A tyrosine on a loop, close to a phenylalanine at the end of a helix, marks the site addressed here on subunit IIA of a bacterial PTS ascorbate transporter. The binder is a 94-residue minibinder. None of these designs has been made or assayed; structures and binding effects alike are computed.

Target sequence: MKLRDSLAENNSIRLQAEANTWQEAVKIGVDLLVAADVVEPRYYQAILDGVEQFGPYFVIAPGLAMPHGRPEEGVKKTGFSLVTLKKPLEFNHEDNDPVDILITMAAVDANTHQEVGIMQIVNLFEDEANFDRLRATAAPVPRSSNRSVR

Starting binder sequence: SIANQIWSFIVSFFWFGMDKEDILRLKEIIKKYIKRNPDFEEFAKKQVKIIAKNKTYEEIYEAFKDKLEEVKDDKEMAEFLELLLKVLKKLISQ

The two are predicted to dock like this:
């Protein structure tokens, strides 16, 4: 499963979203997956519980969060959502804050998490131009760059 | 500090093989050994690169097993790798 195919099939993109807290930002991304029947609503609380126990474990690079839970916490199928924030937010990550891009991931098993999920996000991050294009895509206009985020 | 960046990357990659004890222990190890061992930060960053460049948990496991033999006389580096190998073994067996 390609990231861009999941986003298109699930209609799970929200650009220039408004949120005042990191919890609200995460909820936007999870709600897109709930609406697409990728996850059950309880997936959101499972992610928040993980942050309460461990801190912001899913802020994986400067400006980038990859919210994710475990398969038994309401995953129905593998899928992604993409949220970009109008205003970058603090996630209390000492090294990677503030965050303005959230790629929420649901994976049915460990190999899918590795091979389909996190590797695609890491490869996207290696090209800084991809992040710049995502941040520049602000309006409800035709997708004009990097088709992986439409 | 760089410690939290290394930690969140590894935890996100290995999430399905880490229980609560593993997640907290990894944080303790990274924070403590960056301060205590002057070579540890660069070593840990190199291991993050190995994780990011290998396609499967099996490939990462074999690379870290070989690395453990190279660094077995550095107690902090060895302990770090032993924890990651334990987690990888669980991931491979799923």
């Amino acid at each position: 499963m390609k990231l861009r195919d999941s986003l298109a099939e699930n209609n799970s993109i929200r650009l220039q979203a408004e949120a005042n807290t990191w919890q609200e930002a995460v909820k936007i991304g999870v709600d897109l997956l709930v609406a697409a029947d990728v996850v059950e609503p309880r997936y959101y609380q499972a992610i928040l519980d993980g942050v309460e126990q461990f801190g912001p474990y899913f802020v994986i690079a400067p400006g980038l969060a990859m919210p994710h839970g475990r398969p038994e916490e309401g995953v129905k199928k593998t899928g992604f959502s993409l949220v970009t924030l109008k205003k970058p937010l603090e996630f209390n990550h000492e090294d990677n804050d503030p965050v303005d891009i959230l790629i929420t991931m649901a994976a049915v098993d460990a190999n899918t998490h590795q091979e389909v999920g996190i590797m695609q996000i890491v490869n996207l991050f290696e090209d800084e131009a991809n992040f710049d294009r995502l941040r520049a895509t602000a309006a409800p206009v035709p997708r004009s760059s990097n088709r992986s985020v439409r | 500090s760089i410690a939290n960046q290394i930690w969140s990357f590894i935890v996100s990659f290995f999430w399905f093989g880490m229980d609560k004890e593993d997640i907290l222990r990894l944080k303790e190890i990274i924070k403590k050994y960056i301060k205590r061992n002057p070579d540890f930060e660069e070593f840990a960053k190199k291991q993050v690169k190995i994780i990011a460049k290998n396609k499967t948990y099996e490939e990462i496991y074999e690379a870290f097993k070989d690395k453990l033999e190279e660094v077995k006389d550095d107690k902090e580096m060895a302990e770090f790798l032993e924890l990651l190998l334990k987690v990888l073994k669980k991931l491979i067996s799923q």

The binder lays its first helix across the site, with support from its second and fourth helices. Each variant applies an edit to the running best, initially the starting design, and is compared with it.

Problem. Binder Ile2, in the loop before helix 1, only grazes target Asp95. Rate p.Ile2Gly as positive, negative or null for predicted affinity.

Solution. Positive, most likely, and this variant becomes the running best. Gly2 grazes Asp95 too, so the contacts do not explain the gain. A greasy side chain with little to bury may be a liability here.

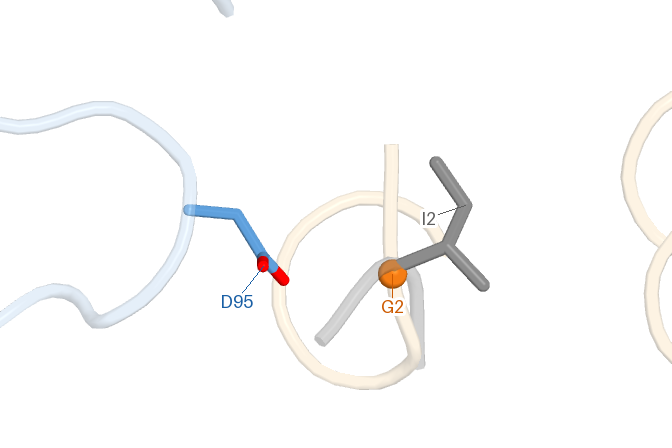
The p.Ile2Gly edit beside target Asp95, with the old side chain in gray, the new one in orange and target residues in blue. Throughout, dashed lines are the polar contacts of just the one model drawn; the text follows the consensus of the predictions, so the two can differ.

Problem. Binder Gly2 now makes that faint contact with target Asp95. Say whether p.Gly2Asn raises predicted binding.

Solution. It doesn't; predicted binding is flat, and Gly2 stays. Asn2 remains at the fringe of Asp95. Since asparagine does about as well, glycine's flexibility is probably not what matters.

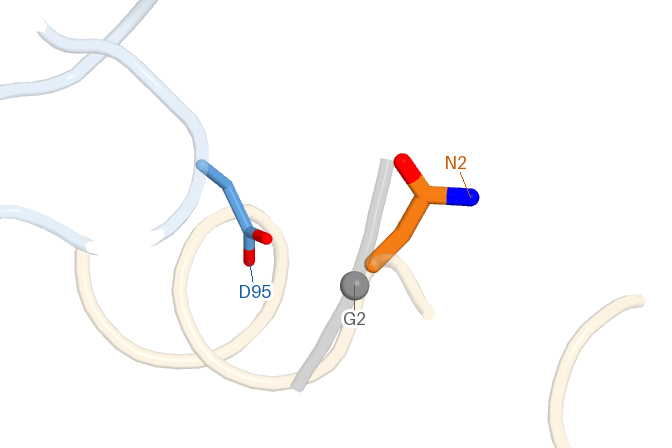
The p.Gly2Asn edit beside target Asp95.

Problem. Binder Phe16, in helix 1, rests against target Arg70, Pro71, Asp109, Ala110 and His113. Could p.Phe16Leu boost predicted affinity?

Solution. No, modelled binding stays about level, and Phe16 is kept. Leu16 retains these contacts except Asp109, while small gains and a loss appear elsewhere. Nonpolar bulk seems sufficient here, even without a ring.

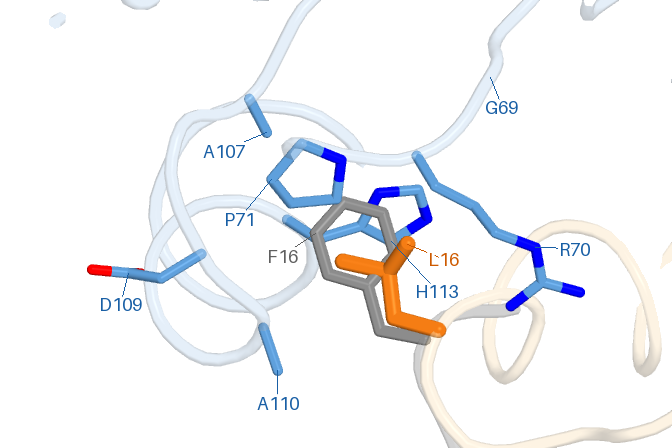
The p.Phe16Leu edit among target Arg70, Pro71, Asp109, Ala110 and His113.

Problem. Binder Ser8, in helix 1, lies against target Tyr57 and hydrogen-bonds to target His93 and the Val59 backbone. With p.Ser8Asn, is predicted binding tightened or loosened?

Solution. Greatly loosened, by the look of the model, so Ser8 stays. Asn8 keeps those hydrogen bonds but loses the Tyr57 packing. Binder Asn4 and Gln5 give up backbone bonds to the target's His93–Asp95 stretch, and new contacts nearby do not compensate. The larger side chain probably pushes the helix out of position.

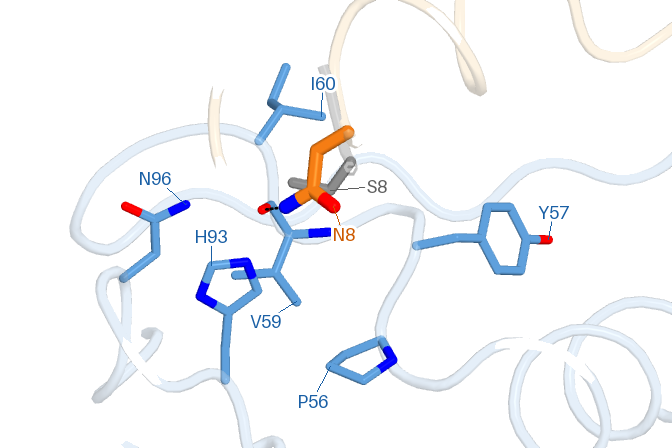
The p.Ser8Asn edit near target Tyr57, Val59 and His93.

Problem. Binder Ala3, at the start of helix 1, just brushes target Asp95. Would p.Ala3Pro be a predicted step backward?

Solution. No, the prediction is more like standing still, and Ala3 remains. Pro3 also brushes Asp95, though binder Gln5 loses its packing on Asp95 and its bond to target Asn96. A helix's first turn generally accommodates proline, which may explain the tolerance.

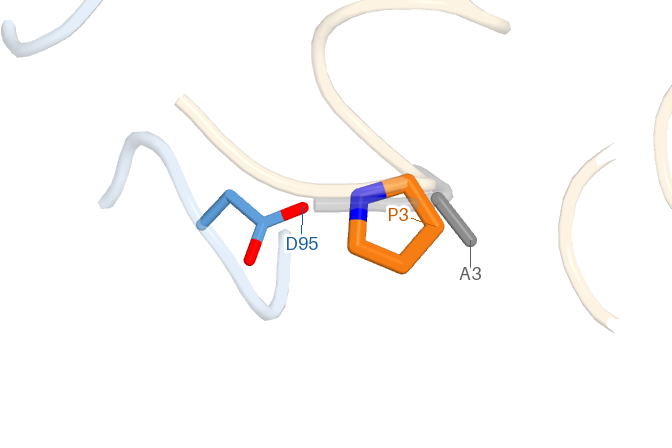
The p.Ala3Pro edit beside target Asp95.

Problem. Binder Gln5, in helix 1, meets target Asp95 through packing and a backbone hydrogen bond, and also bonds to target Asn96. Describe the change in predicted affinity from p.Gln5Met.

Solution. Predicted affinity holds steady, and Gln5 is retained. Met5 keeps the backbone bond and lies against target Pro62, Asp95 and Asn96. The added packing may offset the lost Asn96 hydrogen bond, or that bond may be worth little.

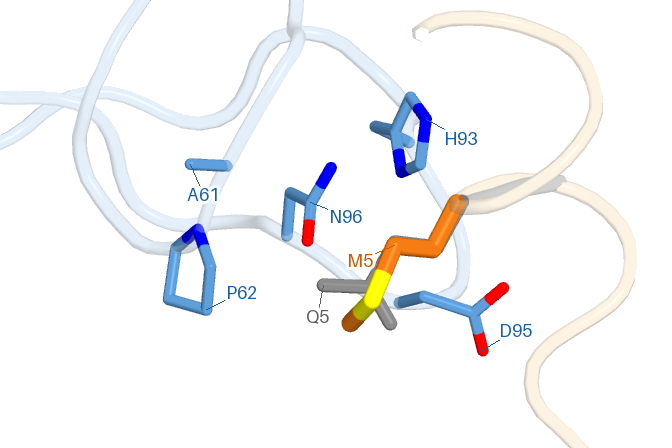
The p.Gln5Met edit near target Pro62, Asp95 and Asn96.

Problem. Binder Ser8 still contacts target Tyr57, Val59 and His93. Rate p.Ser8Phe as positive, negative or null for predicted affinity.

Solution. Strongly negative, most likely, and the edit is dropped. The complex cannot be placed reliably, so no new contacts can be described. Together with the asparagine result, this suggests room for only a small side chain.

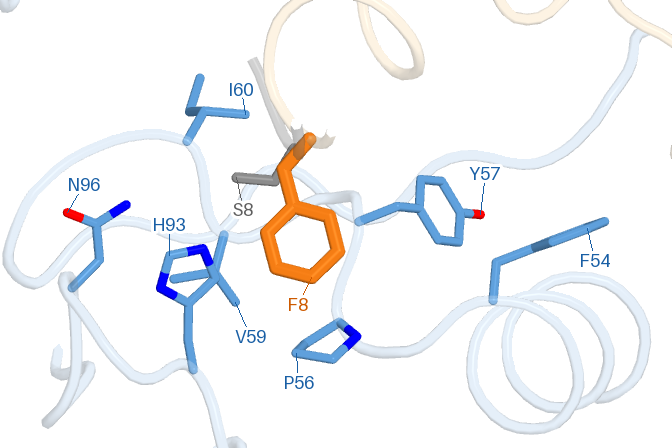
The p.Ser8Phe edit with target Tyr57, Val59 and His93.

Problem. Binder Gln94, the last residue of the chain, hardly reaches target Ala110. Say whether p.Gln94Leu raises predicted binding.

Solution. It doesn't; predicted binding is essentially unchanged, and Gln94 stays. Leu94 does settle against Ala110, but a small contact from a presumably mobile chain end seems to add little.

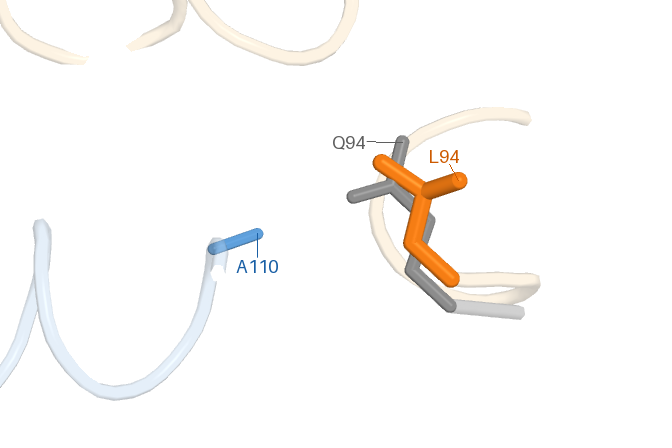
The p.Gln94Leu edit beside target Ala110.

Problem. Binder Trp7, in helix 1, leans on target Phe54 and Tyr57. Could p.Trp7Ile boost predicted affinity?

Solution. No, it reduces modelled binding, so Trp7 is kept. Ile7 finds no lasting contact with the target. Binder Ser8 also loses its bond to the target Val59 backbone, and binder Leu24 leaves Phe54. Isoleucine, though hydrophobic, probably lacks the reach and broad face to cover these rings.

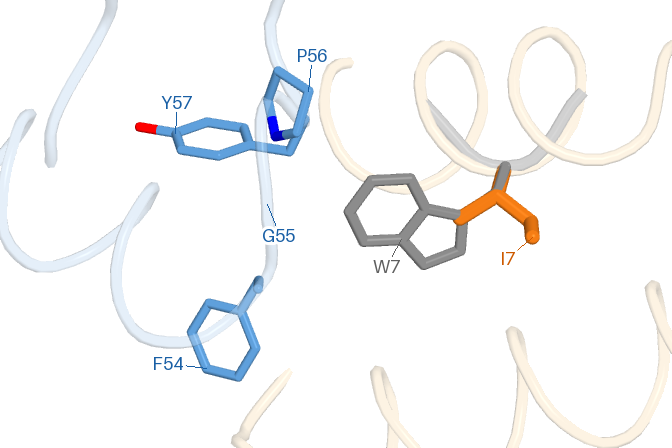
The p.Trp7Ile edit near target Phe54 and Tyr57.

Problem. Binder Trp15, in helix 1, nestles among target Phe54, Tyr57, His68 and Arg70. It hydrogen-bonds to the target Gly69 backbone, and its own backbone bonds to Arg70. With p.Trp15Tyr, is predicted binding tightened or loosened?

Solution. Tightened, according to the model, making this the running best. Tyr15 exchanges the Gly69 hydrogen bond for packing and keeps the other contacts, while binder Trp7 gains target Gly55 and Pro56. The smaller ring may let the helix seat more snugly.

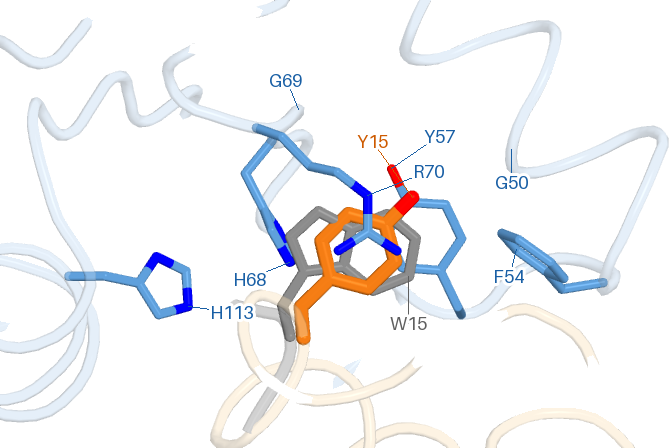
The p.Trp15Tyr edit among target Phe54, Tyr57, His68, Gly69 and Arg70.

Problem. Binder Ala52, in helix 3, skims target Met119, Val122 and Asn123. Would p.Ala52Glu be a predicted step backward?

Solution. No, predicted binding hardly moves, and Ala52 remains. Glu52 reaches Val122, but hydrogen bonds from binder Gln5 to target Asn96 and from binder Asn54 to target Gln114 disappear. The charge finds no partner, and the small changes may cancel.

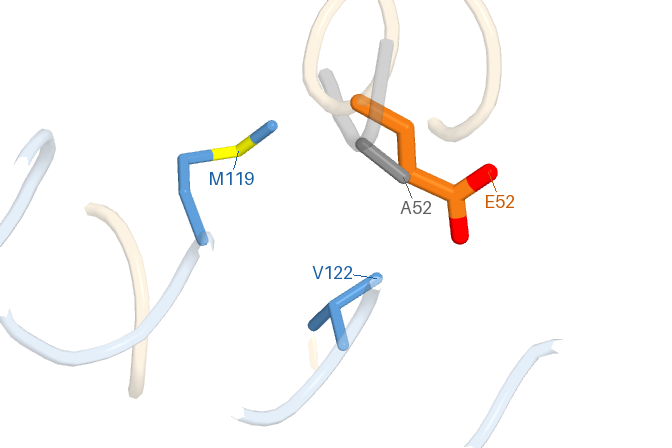
The p.Ala52Glu edit near target Met119 and Val122.

Problem. Binder Tyr15 sits against target Phe54, Tyr57, His68, Gly69 and Arg70, with a backbone bond to Arg70. Describe the change in predicted affinity from p.Tyr15Phe.

Solution. Predicted affinity stays about the same, and Tyr15 is retained. Phe15 reproduces every contact. The hydroxyl therefore looks dispensable, and the advantage over tryptophan probably comes from ring size.

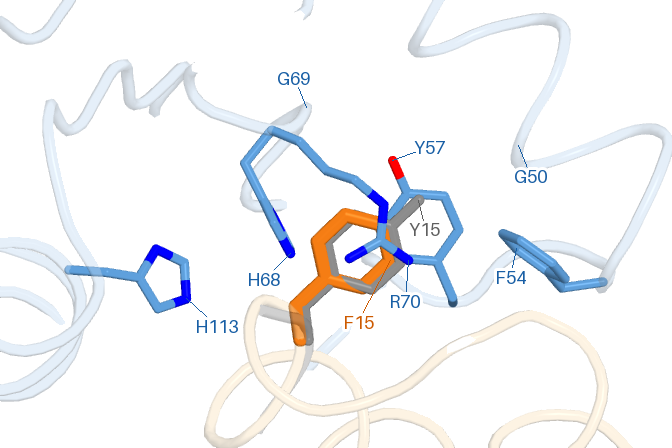
The p.Tyr15Phe edit among target Phe54, Tyr57, His68, Gly69 and Arg70.

Problem. Binder Leu91, in helix 5, has only a glancing contact with target Ala110. Rate p.Leu91Phe as positive, negative or null for predicted affinity.

Solution. Strongly negative, most likely, so Leu91 stays. Phe91 makes no persistent target contact. Binder Ser12 gains a backbone bond to target His68, but binder Asn4, Trp7 and Phe13 each lose some packing. These shifts hardly explain so large a drop; the ring may disturb the binder's own helix packing.

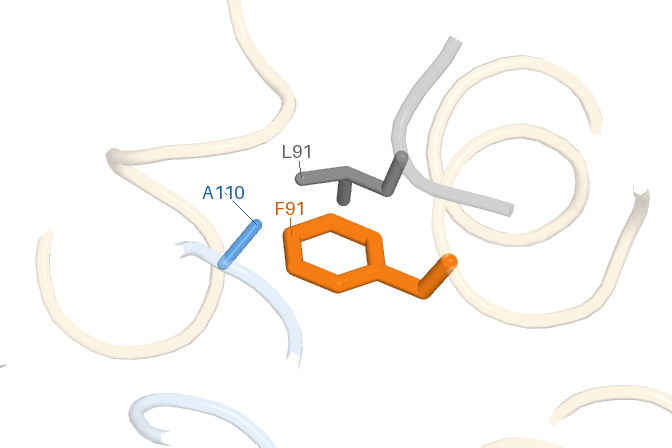
The p.Leu91Phe edit near target Ala110.

Problem. In the running best, binder Phe16 touches target Arg70, Pro71, Ala107, Asp109, Ala110 and His113. Say whether p.Phe16Tyr raises predicted binding.

Solution. It doesn't; it lowers predicted binding, and Phe16 is kept. Tyr16 gains a hydrogen bond to the target Gly69 backbone but loses Ala107. Since leucine is tolerated, the hydroxyl's added length or polarity probably costs more than the bond returns.

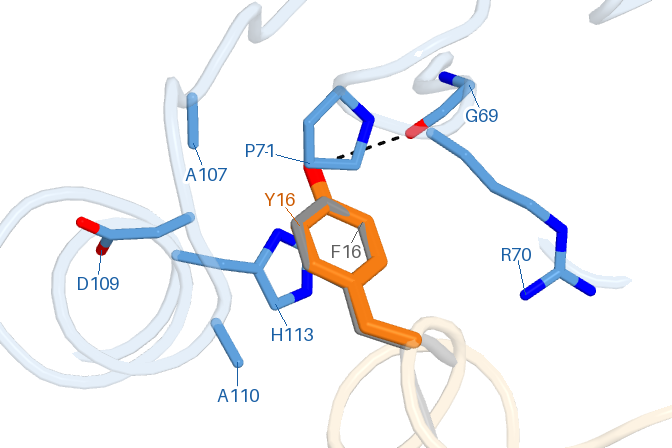
The p.Phe16Tyr edit among target Gly69, Arg70, Pro71, Ala107 and His113.

Problem. Binder Phe13, in helix 1, lies on a target helix at Gln114, Ile118, Met119 and Val122. Could p.Phe13Tyr boost predicted affinity?

Solution. No, modelled binding likely stays level, and the edit is not adopted. Tyr13 keeps these contacts apart from Met119, suggesting that neither that contact nor the hydroxyl matters much.

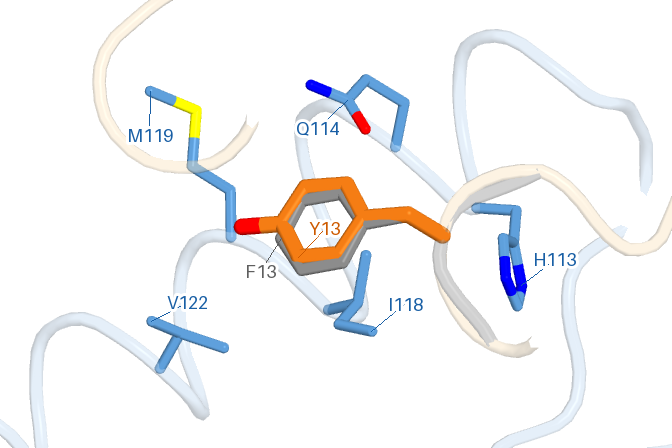
The p.Phe13Tyr edit against target Gln114, Ile118, Met119 and Val122.

Problem. Binder Phe13 still covers target Gln114, Ile118, Met119 and Val122. With p.Phe13Thr, is predicted binding tightened or loosened?

Solution. Tightened, as computed, and this variant becomes the running best. Thr13 only brushes target His113, Gln114 and Ile118. Binder Thr56 gains packing on target Glu115, while binder Tyr57 loses its bond to the target Ala110 backbone. The contacts offer no clear explanation, though either aromatic ring may crowd this spot.

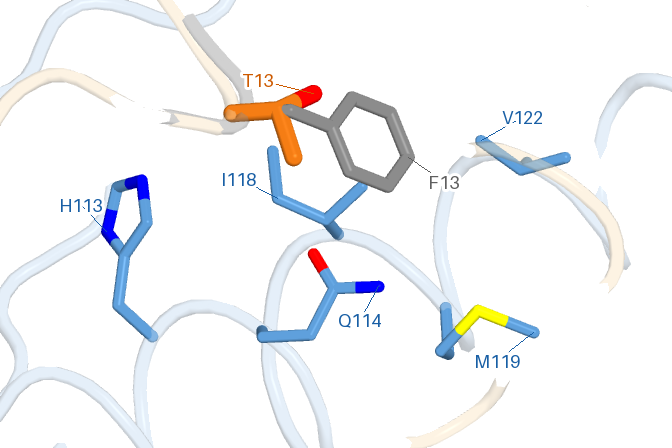
The p.Phe13Thr edit near target His113, Gln114 and Ile118.

Problem. Binder Ser12, in helix 1, hydrogen-bonds to the backbone of target Tyr57, and its own backbone bonds to target His113. Would p.Ser12Asn be a predicted step backward?

Solution. Yes, predicted binding worsens sharply, so Ser12 stays. Asn12 keeps those bonds and presses on target Tyr57, Phe58, Ile60, Met66 and His68. Despite further gains elsewhere, binder Ser8 loses target Tyr57 and Val59, and binder Asn4 loses target His93. The amide probably wedges into a tight, largely nonpolar space and displaces the helix.

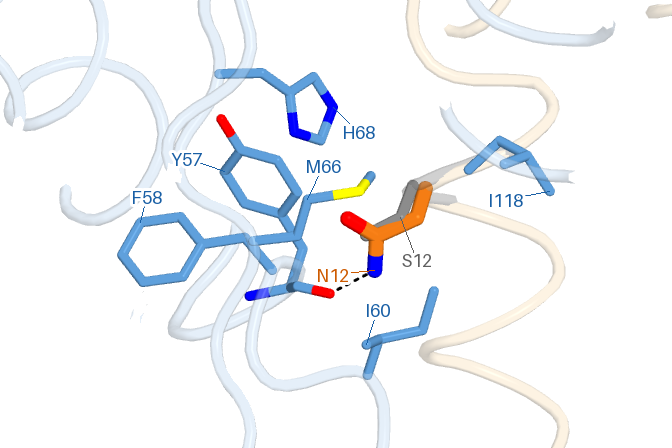
The p.Ser12Asn edit among target Tyr57, Phe58, Ile60, Met66 and His68.

The best design overall carries p.Ile2Gly/p.Phe13Thr/p.Trp15Tyr. It is predicted to bind far better than the starting design, with a confidently modelled interface.

Final binder sequence: SGANQIWSFIVSTFYFGMDKEDILRLKEIIKKYIKRNPDFEEFAKKQVKIIAKNKTYEEIYEAFKDKLEEVKDDKEMAEFLELLLKVLKKLISQ

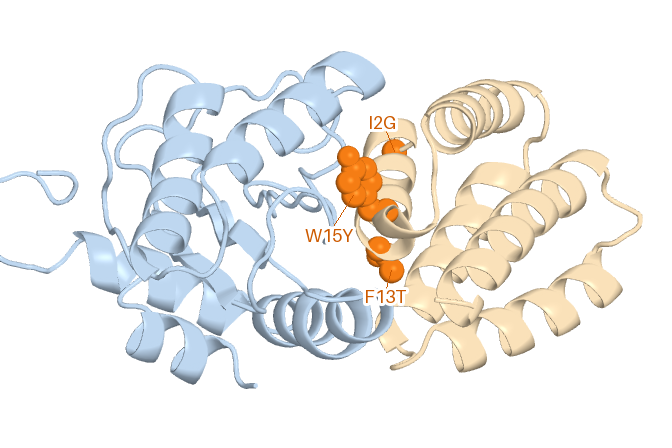
The whole final complex, with the target in pale blue, the binder in pale orange and side chains that differ from the start as orange spheres.

For this target, the predictions favor a binder whose first helix sits close against the loop around target Tyr57. Small serines at binder positions 8 and 12 hydrogen-bond to that loop's backbone. Around them, the models prefer a broad aromatic at 7 to cover target Phe54 and Tyr57, a single aromatic ring at 15, and nonpolar phenylalanine or leucine at 16. Threonine is favored over the tested rings at 13, and glycine or asparagine over isoleucine at 2. Binder Asn4 and Gln5 hold the target's His93–Asn96 loop, while binder Lys20, Ile23, Leu24 and Lys27 gather around target Phe54, although of these only Gln5 is varied here.

The predictions argue against enlarging binder positions 8 or 12, and against isoleucine at 7, tyrosine at 16 and phenylalanine at 91. Added contacts at the margins, as at 52 and 94, bring no evident gain. Close fit appears to matter more here than extra contact.